The binder in this tutorial covers a stretch of beta strands, and the loops at their ends, on a DUF4440 domain-containing protein from Gammaproteobacteria. Leucine and methionine side chains share this surface with charged and polar ones. The binder is an antibody Fv, made of a heavy and a light variable domain. All structures and binding outcomes here come from computation, and none has been measured.

The target sequence is: MSDLSDIKKTREHWYTAYFQGDTDVLQKIEASDFYVTSPKGKEDRVTRYDTIKQAMEKGKWFKTSITLEEDALEYLLNDRKAMVLGHGRTIENGAPLLEMAFEEKWVKSKSGWQVQALHLNKVS

The starting design is: VH: EVQLVESGGGVVQPGGSLRLSCVASGFTVRRSDMNWVRQAPGKGLEWVAFVESGNKGQYYAESVRGRFTISRDDSKNTVFLQMDSLRPEDTAIYYCAKAKVFGFSADDDFHFIHWGQGTLVTVSS VL: QSALTQPASVSGSPGQSITISCTGTSSEIGDDNSMSWYRQHPGEAPKAIIFDNEFRVSGISNRFSGSKFGNTASLTISGLQAEDEADYYCAAGATKKTALFGGGTKVTVL

Modelled complex:
């Protein structure tokens, strides 16, 4: 089983858990020091999970009609770390909502590969 | 599958002009930093020029500045290199190369992830 | 425009490890710059092998590894095989928005 294959599989679980609002699964995949940066600023793991939980309680988390498209995916790795780079957009009812360039930083832990950071920038 | 296909090479006299084309598939040229890299016969690789993603700038090696112009046509997913005032030392295989996706640093990120097979330019009298 | 400094050639026997150095100034290779490595088999286009000093491009064998210390980047090939016989180039930014390759290293498998 290759590191690349493990990252791709874990990454699929990561996106599924995020769109489902499953913070228990996210907590297993995201490193303890996980954070997101975007044009809106930096969000740590605690804030991210609180936001998801509150939105789920109010029924305002992602609709089932929202999907993610990616292109230009590039995987870079060594034995301890990896990066996944690309462009992503969310699609609602066949129309793109938001398009971003992204960089994911992954680290290998005792329990497997975890995502340590997600960096998002607007696509010009 | 990403592919880059260069064309437009040939034989030209010193002082002449050529226009190289690089047709891309499998990704969008507008969203990528696109480069030309050349290799003279029996020599190493030399970076020539790049055009930034979006409507940003064009940059050139000192050896070609003022003589070469990089450009792109996003509707055709194509990058061009206009070469004017050609010299014998411009004789080389010219490669089109895509830089990797640039996530969060504006530092020197010249990482050429995909390359074409090249097109030969010969400048001789 | 100068090239980054690489040895002209490096050789090794099958199964051995070899290391190719790439040396430049602090502005070319120092803490602020990240290095890439390319392999070129005879008659072929270059192929990316290492980005950001130490990361293999997907599909590249884990026998290839990269590192950087001070003003020197290194590419190491372990378990040397016949298909590793090729020319190898390092690259970095030379100034804002410009790039520089090393002079190239021919690897010979004995």
């Amino acid at each position: 089983m290759s590191d690349l294959s493990d990252i791709k599989k874990t990454r699929e679980h990561w996106y599924t858990a995020y769109f489902q609002g499953d913070t228990d699964v996210l907590q297993k995949i995201e490193a303890s020091d996980f954070y997101v940066t975007s044009p809106k600023g930096k969000e740590d793991r605690v804030t991210r999970y609180d936001t998801i939980k509150q939105a789920m309680e109010k029924g305002k988390w992602f609709k089932t009609s929202i999907t993610l498209e990616e292109d230009a995916l590039e995987y870079l790795l060594n034995d301890r770390k990896a990066m996944v780079l690309g462009h992503g957009r969310t699609i609602e009812n066949g129309a793109p909502l938001l398009e971003m360039a992204f960089e994911e930083k992954w680290v290998k832990s005792k329990s497997g590969w975890q995502v340590q950071a997600l960096h998002l920038n607007k696509v010009s | 599958e990403v592919q880059l296909v260069e064309s437009g090479g040939g034989v030209v006299q010193p002082g002449g002009s050529l226009r190289l084309s690089c047709v891309a598939s499998g990704f969008t040229v507008r969203r990528s930093d696109m480069n030309w890299v050349r290799q003279a016969p029996g020599k190493g690789l030399e970076w020539v020029a790049f055009v930034e993603s979006g409507n940003k700038g064009q940059y050139y090696a000192e050896s070609v500045r003022g003589r070469f112009t990089i450009s792109r046509d996003d509707s055709k997913n194509t990058v061009f290199l206009q070469m004017d005032s050609l010299r014998p030392e411009d004789t080389a295989i010219y490669y089109c190369a895509k830089a990797k996706v640039f996530g969060f640093s504006a530092d020197d990120d010249f990482h050429f992830i995909h390359w074409g097979q090249g097109t030969l330019v010969t400048v001789s009298s | 425009q100068s090239a980054l400094t690489q040895p002209a050639s490096v050789s090794g026997s099958p199964g051995q490890s070899i290391t190719i150095s790439c040396t430049g100034t602090s502005s070319e290779i120092g803490d602020d710059n990240s290095m890439s490595w390319y392999r070129q088999h005879p008659g072929e286009a270059p192929k990316a092998i290492i980005f950001d000093n130490e990361f293999r491009v997907s599909g590249i064998s884990n026998r290839f590894s990269g590192s950087k210390f001070g003003n020197t980047a290194s590419l190491t090939i372990s378990g040397l095989q016949a298909e590793d016989e090729a020319d190898y180039y390092c690259a970095a930014g030379a100034t804002k928005k410009t790039a520089l390759f090393g002079g190239g290293t021919k690897v010979t498998v004995l």

Numbering runs sequentially along each chain and follows no antibody scheme. Binder residues are marked heavy or light, and all others belong to the target. Each new design adds mutations to the working design, the best one so far, and is compared with it.

Can I order light S58->L without worrying about losing binding? No, predicted binding drops steeply. Light S58, in CDR-L2, lies against the target's Y75 and forms a backbone-to-backbone hydrogen bond with that strand residue. With leucine, the model cannot place the antibody reliably. Leucine has the same backbone groups as serine, so its bulk is the likelier problem, perhaps holding the two backbones apart.

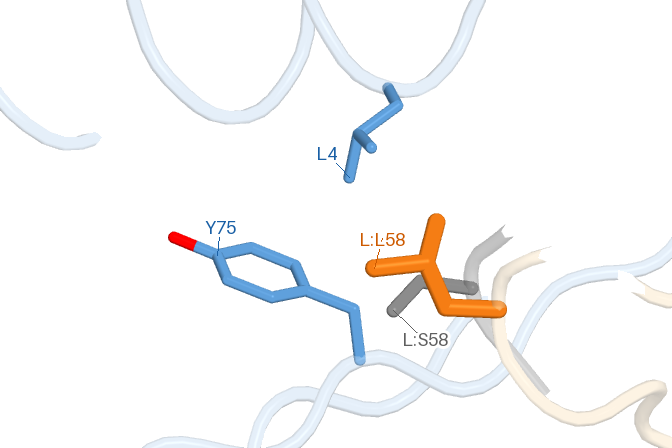
Light S58->L beside target L4 and Y75, with the old side chain in gray, the new one in orange and target residues in blue. Throughout, dashed lines are the polar contacts of just the one model drawn; only those that persist from model to model count as bonds in the text.

Should I prioritize heavy R30->T, R31->G and I113->H when choosing which binders to make? No, this combination is expected to bind far worse. In CDR-H1, heavy R30 hydrogen bonds to the backbone of target S124, while heavy R31 touches H87 and V123 and forms a salt bridge with E99, despite the like charge of R89 nearby. Heavy I113, in CDR-H3, rests against target E74. The variant has no dependable pose. Shortening both arginines plausibly costs their reach, but the three mutations cannot be judged separately.

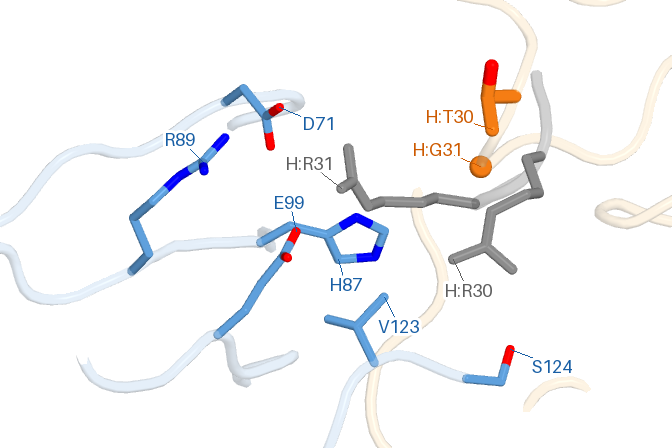
Heavy R31->G and R30->T near target H87, R89, E99, V123 and S124.

Does binding survive heavy R31->S, F104->M and I113->A intact? No, it is predicted to weaken, and the pose becomes uncertain. Serine cannot replace the salt bridge of heavy R31, and alanine offers target E74 less surface than isoleucine. Methionine removes the flat ring of heavy F104, which lies against target E103 and H119. Any of these could contribute.

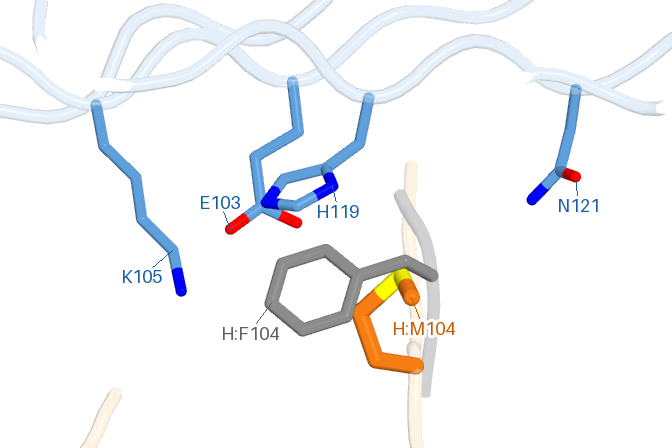
Heavy F104->M with target E103, K105, H119 and N121.

Is heavy G103->D with light E54->T and F55->V an improvement or a regression? A large regression in predicted binding. Light E54 hydrogen bonds to target N78 and pairs with R80, and light F55 spreads across L76, L77, N78, K81, A82 and M83. Heavy G103 only grazes target E103. No clear pose emerges after the mutations. The shorter light side chains probably cover less of their patch, and the aspartate may bring a negative charge too near the target's glutamate.

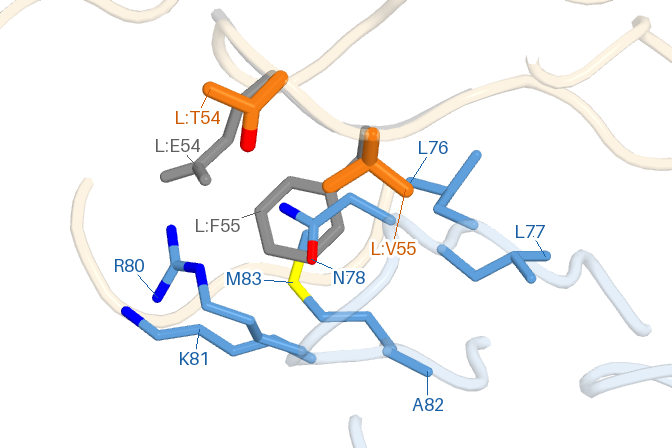
Light F55->V and E54->T, laid onto the earlier design's pose, with target L76, N78, R80 and M83.

Can I order heavy G103->Q, heavy F104->G and light S58->K and expect to keep binding? No, the model predicts a severe loss and settles on no pose. Glycine strips away the heavy F104 ring that meets target E103 and H119, and lysine puts a long side chain at light 58, where leucine has already fared badly. With those in the same design, we learn little about glutamine at heavy 103.

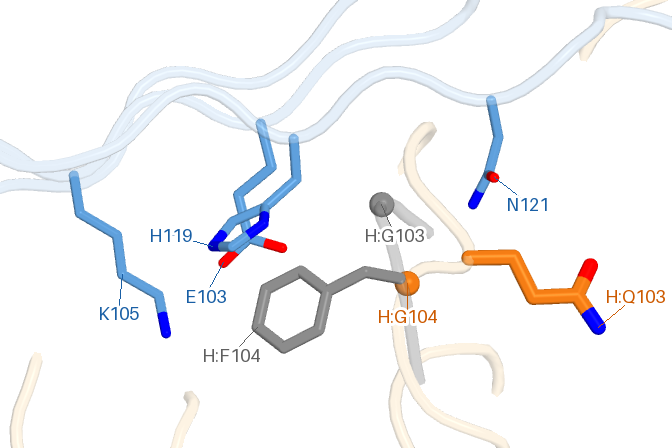
Heavy F104->G and G103->Q near target E103, K105, H119 and N121.

Does light E54->L, F55->M and S58->M deserve priority? No, computed binding falls a long way. Leucine cannot make the salt bridge from light E54 to target R80, methionine trades the ring of light F55 for a flexible chain, and light 58 again grows beside Y75. The model finds no convincing placement. Making the loop greasier does not seem to be enough, though no single mutation can take the blame. The starting design remains the working design.

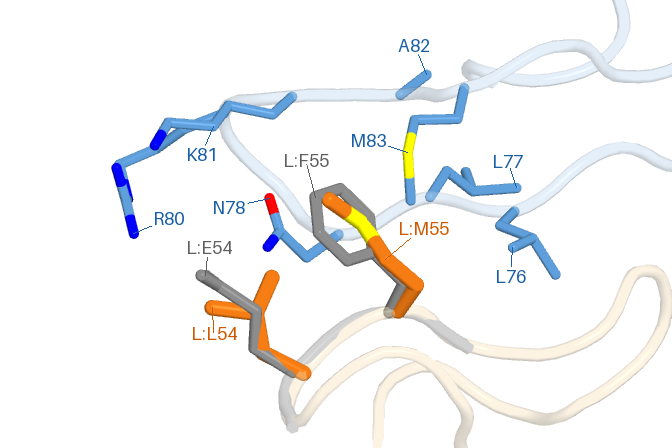
Light F55->M and E54->L, laid onto the earlier design's pose, with target L76, N78, R80 and M83.

Does binding come through light S58->P intact? No, it is expected to weaken sharply, with no trustworthy pose. Proline lacks a backbone NH and restricts the shape of the chain, and either could upset the hydrogen bond to target Y75. Two very different single replacements have now fared badly, which suggests that this spot needs both a small side chain and an ordinary backbone.

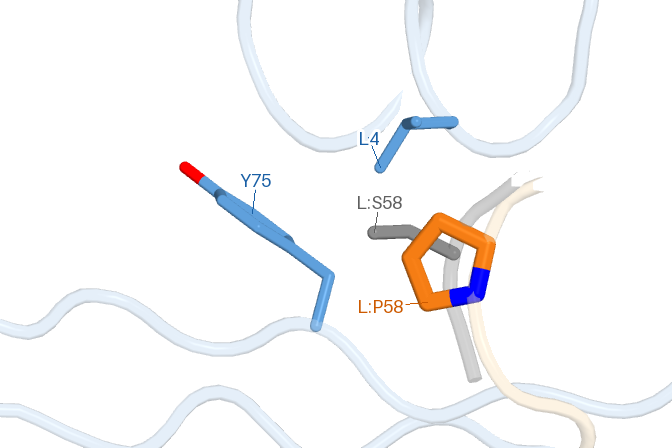
Light S58->P beside target L4 and Y75.

Is heavy S32->Y a step up or down from the working design? A step up in predicted binding. The serine, in CDR-H1, has no lasting contact with the target, whereas tyrosine reaches A72 in a target loop. Light S58 also picks up a contact with L4, on a target helix. The ring seems to add buried surface at a position that had none to lose, and this becomes the working design.

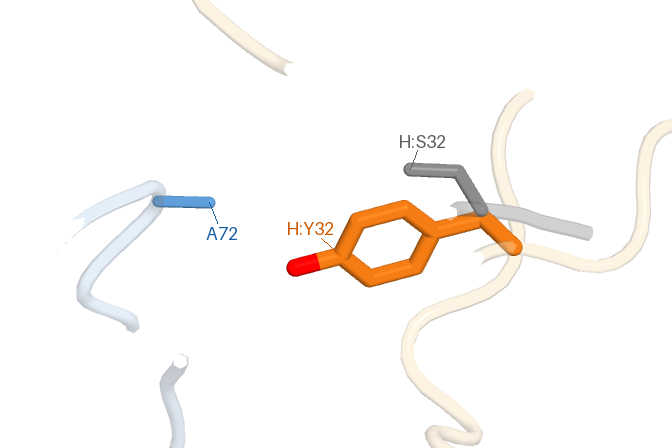
Heavy S32->Y with target A72.

Can I order heavy I113->A without risking binding? No, modelled binding drops. Isoleucine rests against target E74, and alanine hardly reaches it. Neighboring heavy H114 gains a hydrogen bond to E74, but apparently this does not make up the difference. A glutamate has a nonpolar stem as well as a charged tip, and covering that stem may be what the isoleucine supplies, so it stays.

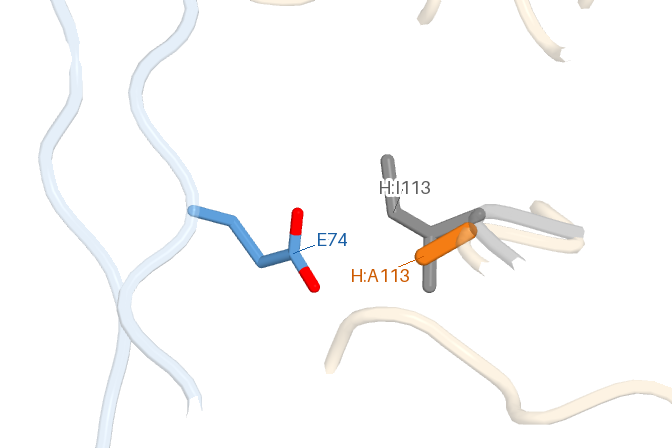
Heavy I113->A with target E74.

Should I move light F55->N up my list? No, it is predicted to bind much worse. In the working design, the phenylalanine touches target L76, L77, K81, A82 and M83, a largely nonpolar patch. With asparagine, the pose is no longer well defined. This mutation stands alone, so the loss belongs to light 55, where a small polar amide is probably a poor cover for leucine and methionine.

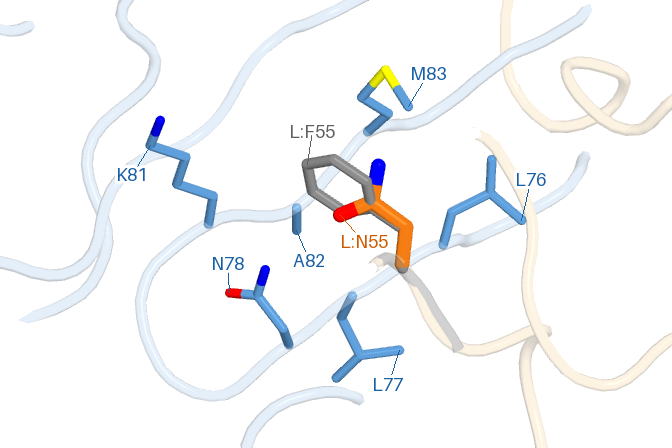
Light F55->N, laid onto the earlier design's pose, with target L76, L77, K81, A82 and M83.

Does binding survive heavy R30->I with light F51->Y and F55->I? No, the predicted loss is large, and the antibody has no reliable placement. Heavy R30 only brushes target S124 at this stage. Light F51, a framework residue, lies against target L76, where tyrosine would add a hydroxyl. Isoleucine keeps light 55 nonpolar but, like valine, branches next to the backbone and may fit the patch poorly. These effects cannot be untangled here.

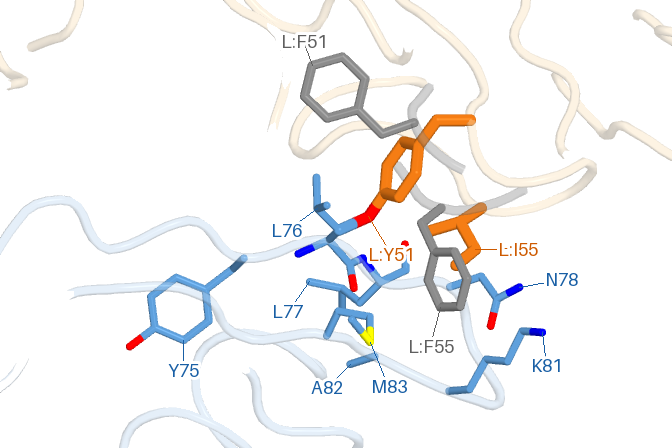
Light F55->I and F51->Y near target Y75, L76, L77 and M83.

Is heavy R31->N with light F55->Y and V57->P an improvement or a regression? An improvement, by the model's estimate. Heavy N31 gives up the salt bridge to target E99 but keeps touching H87 and adds a hydrogen bond to it. Light Y55 meets the same residues as phenylalanine, and light P57 takes over the valine's contact with L76, perhaps stiffening the loop. Elsewhere, heavy H114 engages target E74, and light E54 gains a salt bridge to K81 while light R56 loses one to D79. No mutation earns the credit alone, and all three enter the working design.

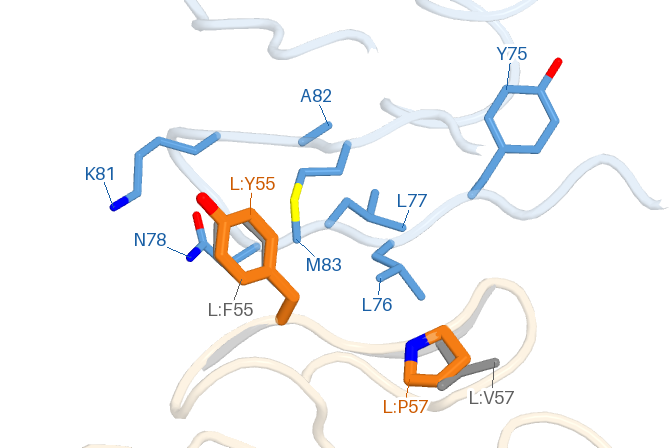
Light F55->Y and V57->P near target L76, L77, K81 and M83.

Can I order light Y55->L without worrying about binding? Yes, binding is predicted to improve. Leucine keeps the contacts with target L76, L77, K81 and M83 and exchanges A82 for N78, while light D52 loses touch with M83. So this position does not require a ring. Leucine may simply fit more snugly, though the contacts alone do not explain the gain. It is carried forward.

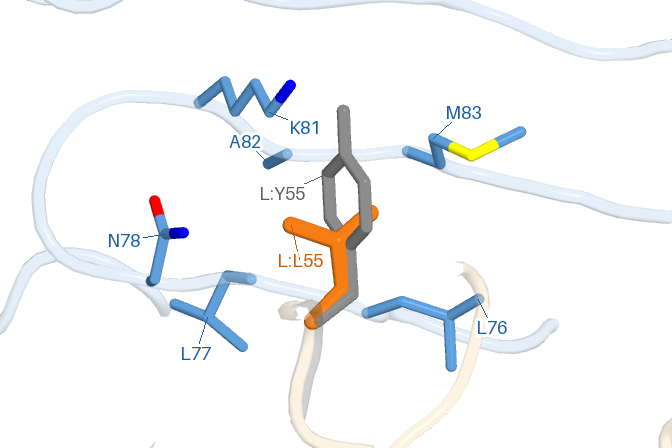
Light Y55->L with target L76, L77, N78, K81, A82 and M83.

Should I prioritize heavy K100->L, G103->V and D109->R? Yes, computed binding rises. All three lie in CDR-H3. Heavy K100 touches target L85, and leucine extends this to E74 and L76. Glycine at heavy 103 has no steady contact, but valine nestles against target A101, F102, E103, H119, L120 and N121, and its backbone hydrogen bonds to E103. Heavy 109 makes no lasting contact before or after.

The neighbors adjust too. Heavy F102 moves from target A101 to M83 and L85, and heavy F104 exchanges its packing against target F102 and E103 for a backbone hydrogen bond to E103. Better nonpolar coverage of the strands is a plausible cause of the gain, although none of the mutations is tested alone. All three join the working design.

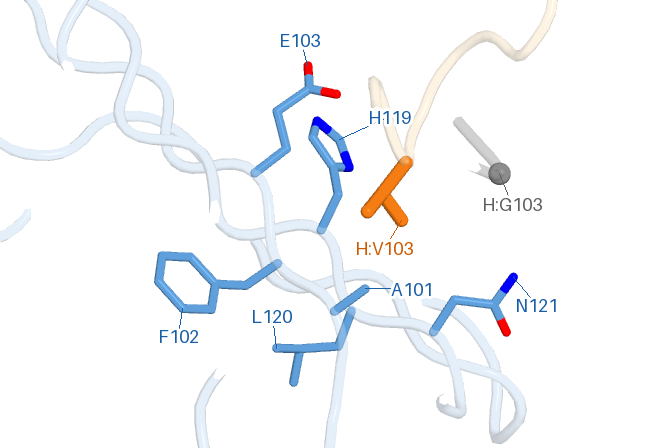
Heavy G103->V, with the old binder laid onto the new pose, among target A101, F102, E103, H119, L120 and N121.

Does binding survive heavy L100->Y, heavy F104->Q and light L55->Y intact? No, it is predicted to weaken greatly. Heavy Y100 keeps target L85 and hydrogen bonds to the backbone of G86, but loses E74 and L76. Heavy Q104 hydrogen bonds to target K105 and H119, but loses the backbone bond to E103. Light Y55 undoes an earlier gain. Heavy T28 adds hydrogen bonds to target D71, while heavy V103 slips off N121 and light E54 no longer rests against K81. The new polar contacts seem not to repay the lost packing.

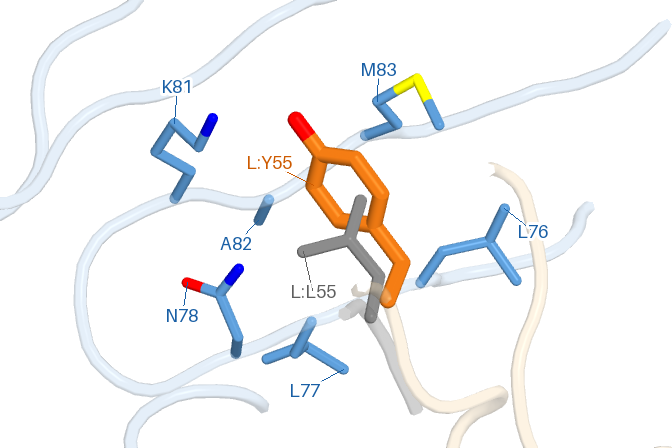
Light L55->Y with target L76, L77, N78, K81, A82 and M83.

The best design overall carries heavy R31->N, S32->Y, K100->L, G103->V and D109->R, with light F55->L and V57->P. It is predicted to bind far better than the starting design, and its interface is modelled with confidence.

Its sequence is: VH: EVQLVESGGGVVQPGGSLRLSCVASGFTVRNYDMNWVRQAPGKGLEWVAFVESGNKGQYYAESVRGRFTISRDDSKNTVFLQMDSLRPEDTAIYYCAKALVFVFSADDRFHFIHWGQGTLVTVSS VL: QSALTQPASVSGSPGQSITISCTGTSSEIGDDNSMSWYRQHPGEAPKAIIFDNELRPSGISNRFSGSKFGNTASLTISGLQAEDEADYYCAAGATKKTALFGGGTKVTVL

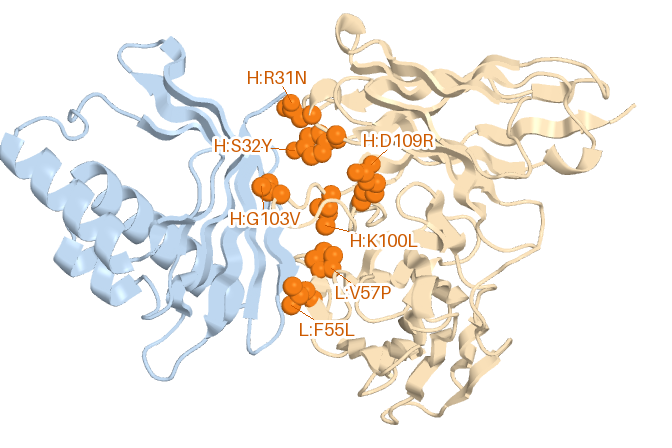
The whole final complex, with the target in pale blue, the binder in pale orange and the side chains that differ from the start as orange spheres.

The predictions favor a binder that covers this target's strands with well-fitted nonpolar side chains. Around target L76, M83 and L85, that means leucine at light 55 and heavy 100, supported by light F51, light P57 and heavy F102. Near target E103 and H119, they favor heavy V103 and F104, both bonded to E103 through their backbones. Tyrosine suits heavy 32, beside target A72 and H87, and isoleucine does better than alanine at heavy 113.

Polar contacts frame this core in the favored design. Light R56 and S58 pair their backbones with target L77 and Y75, light E54 meets N78, R80 and K81, and heavy K98 and H114 hold E74. The predictions argue against bulk or proline at light 58, a small polar residue at light 55, and giving up close packing in exchange for extra hydrogen bonds.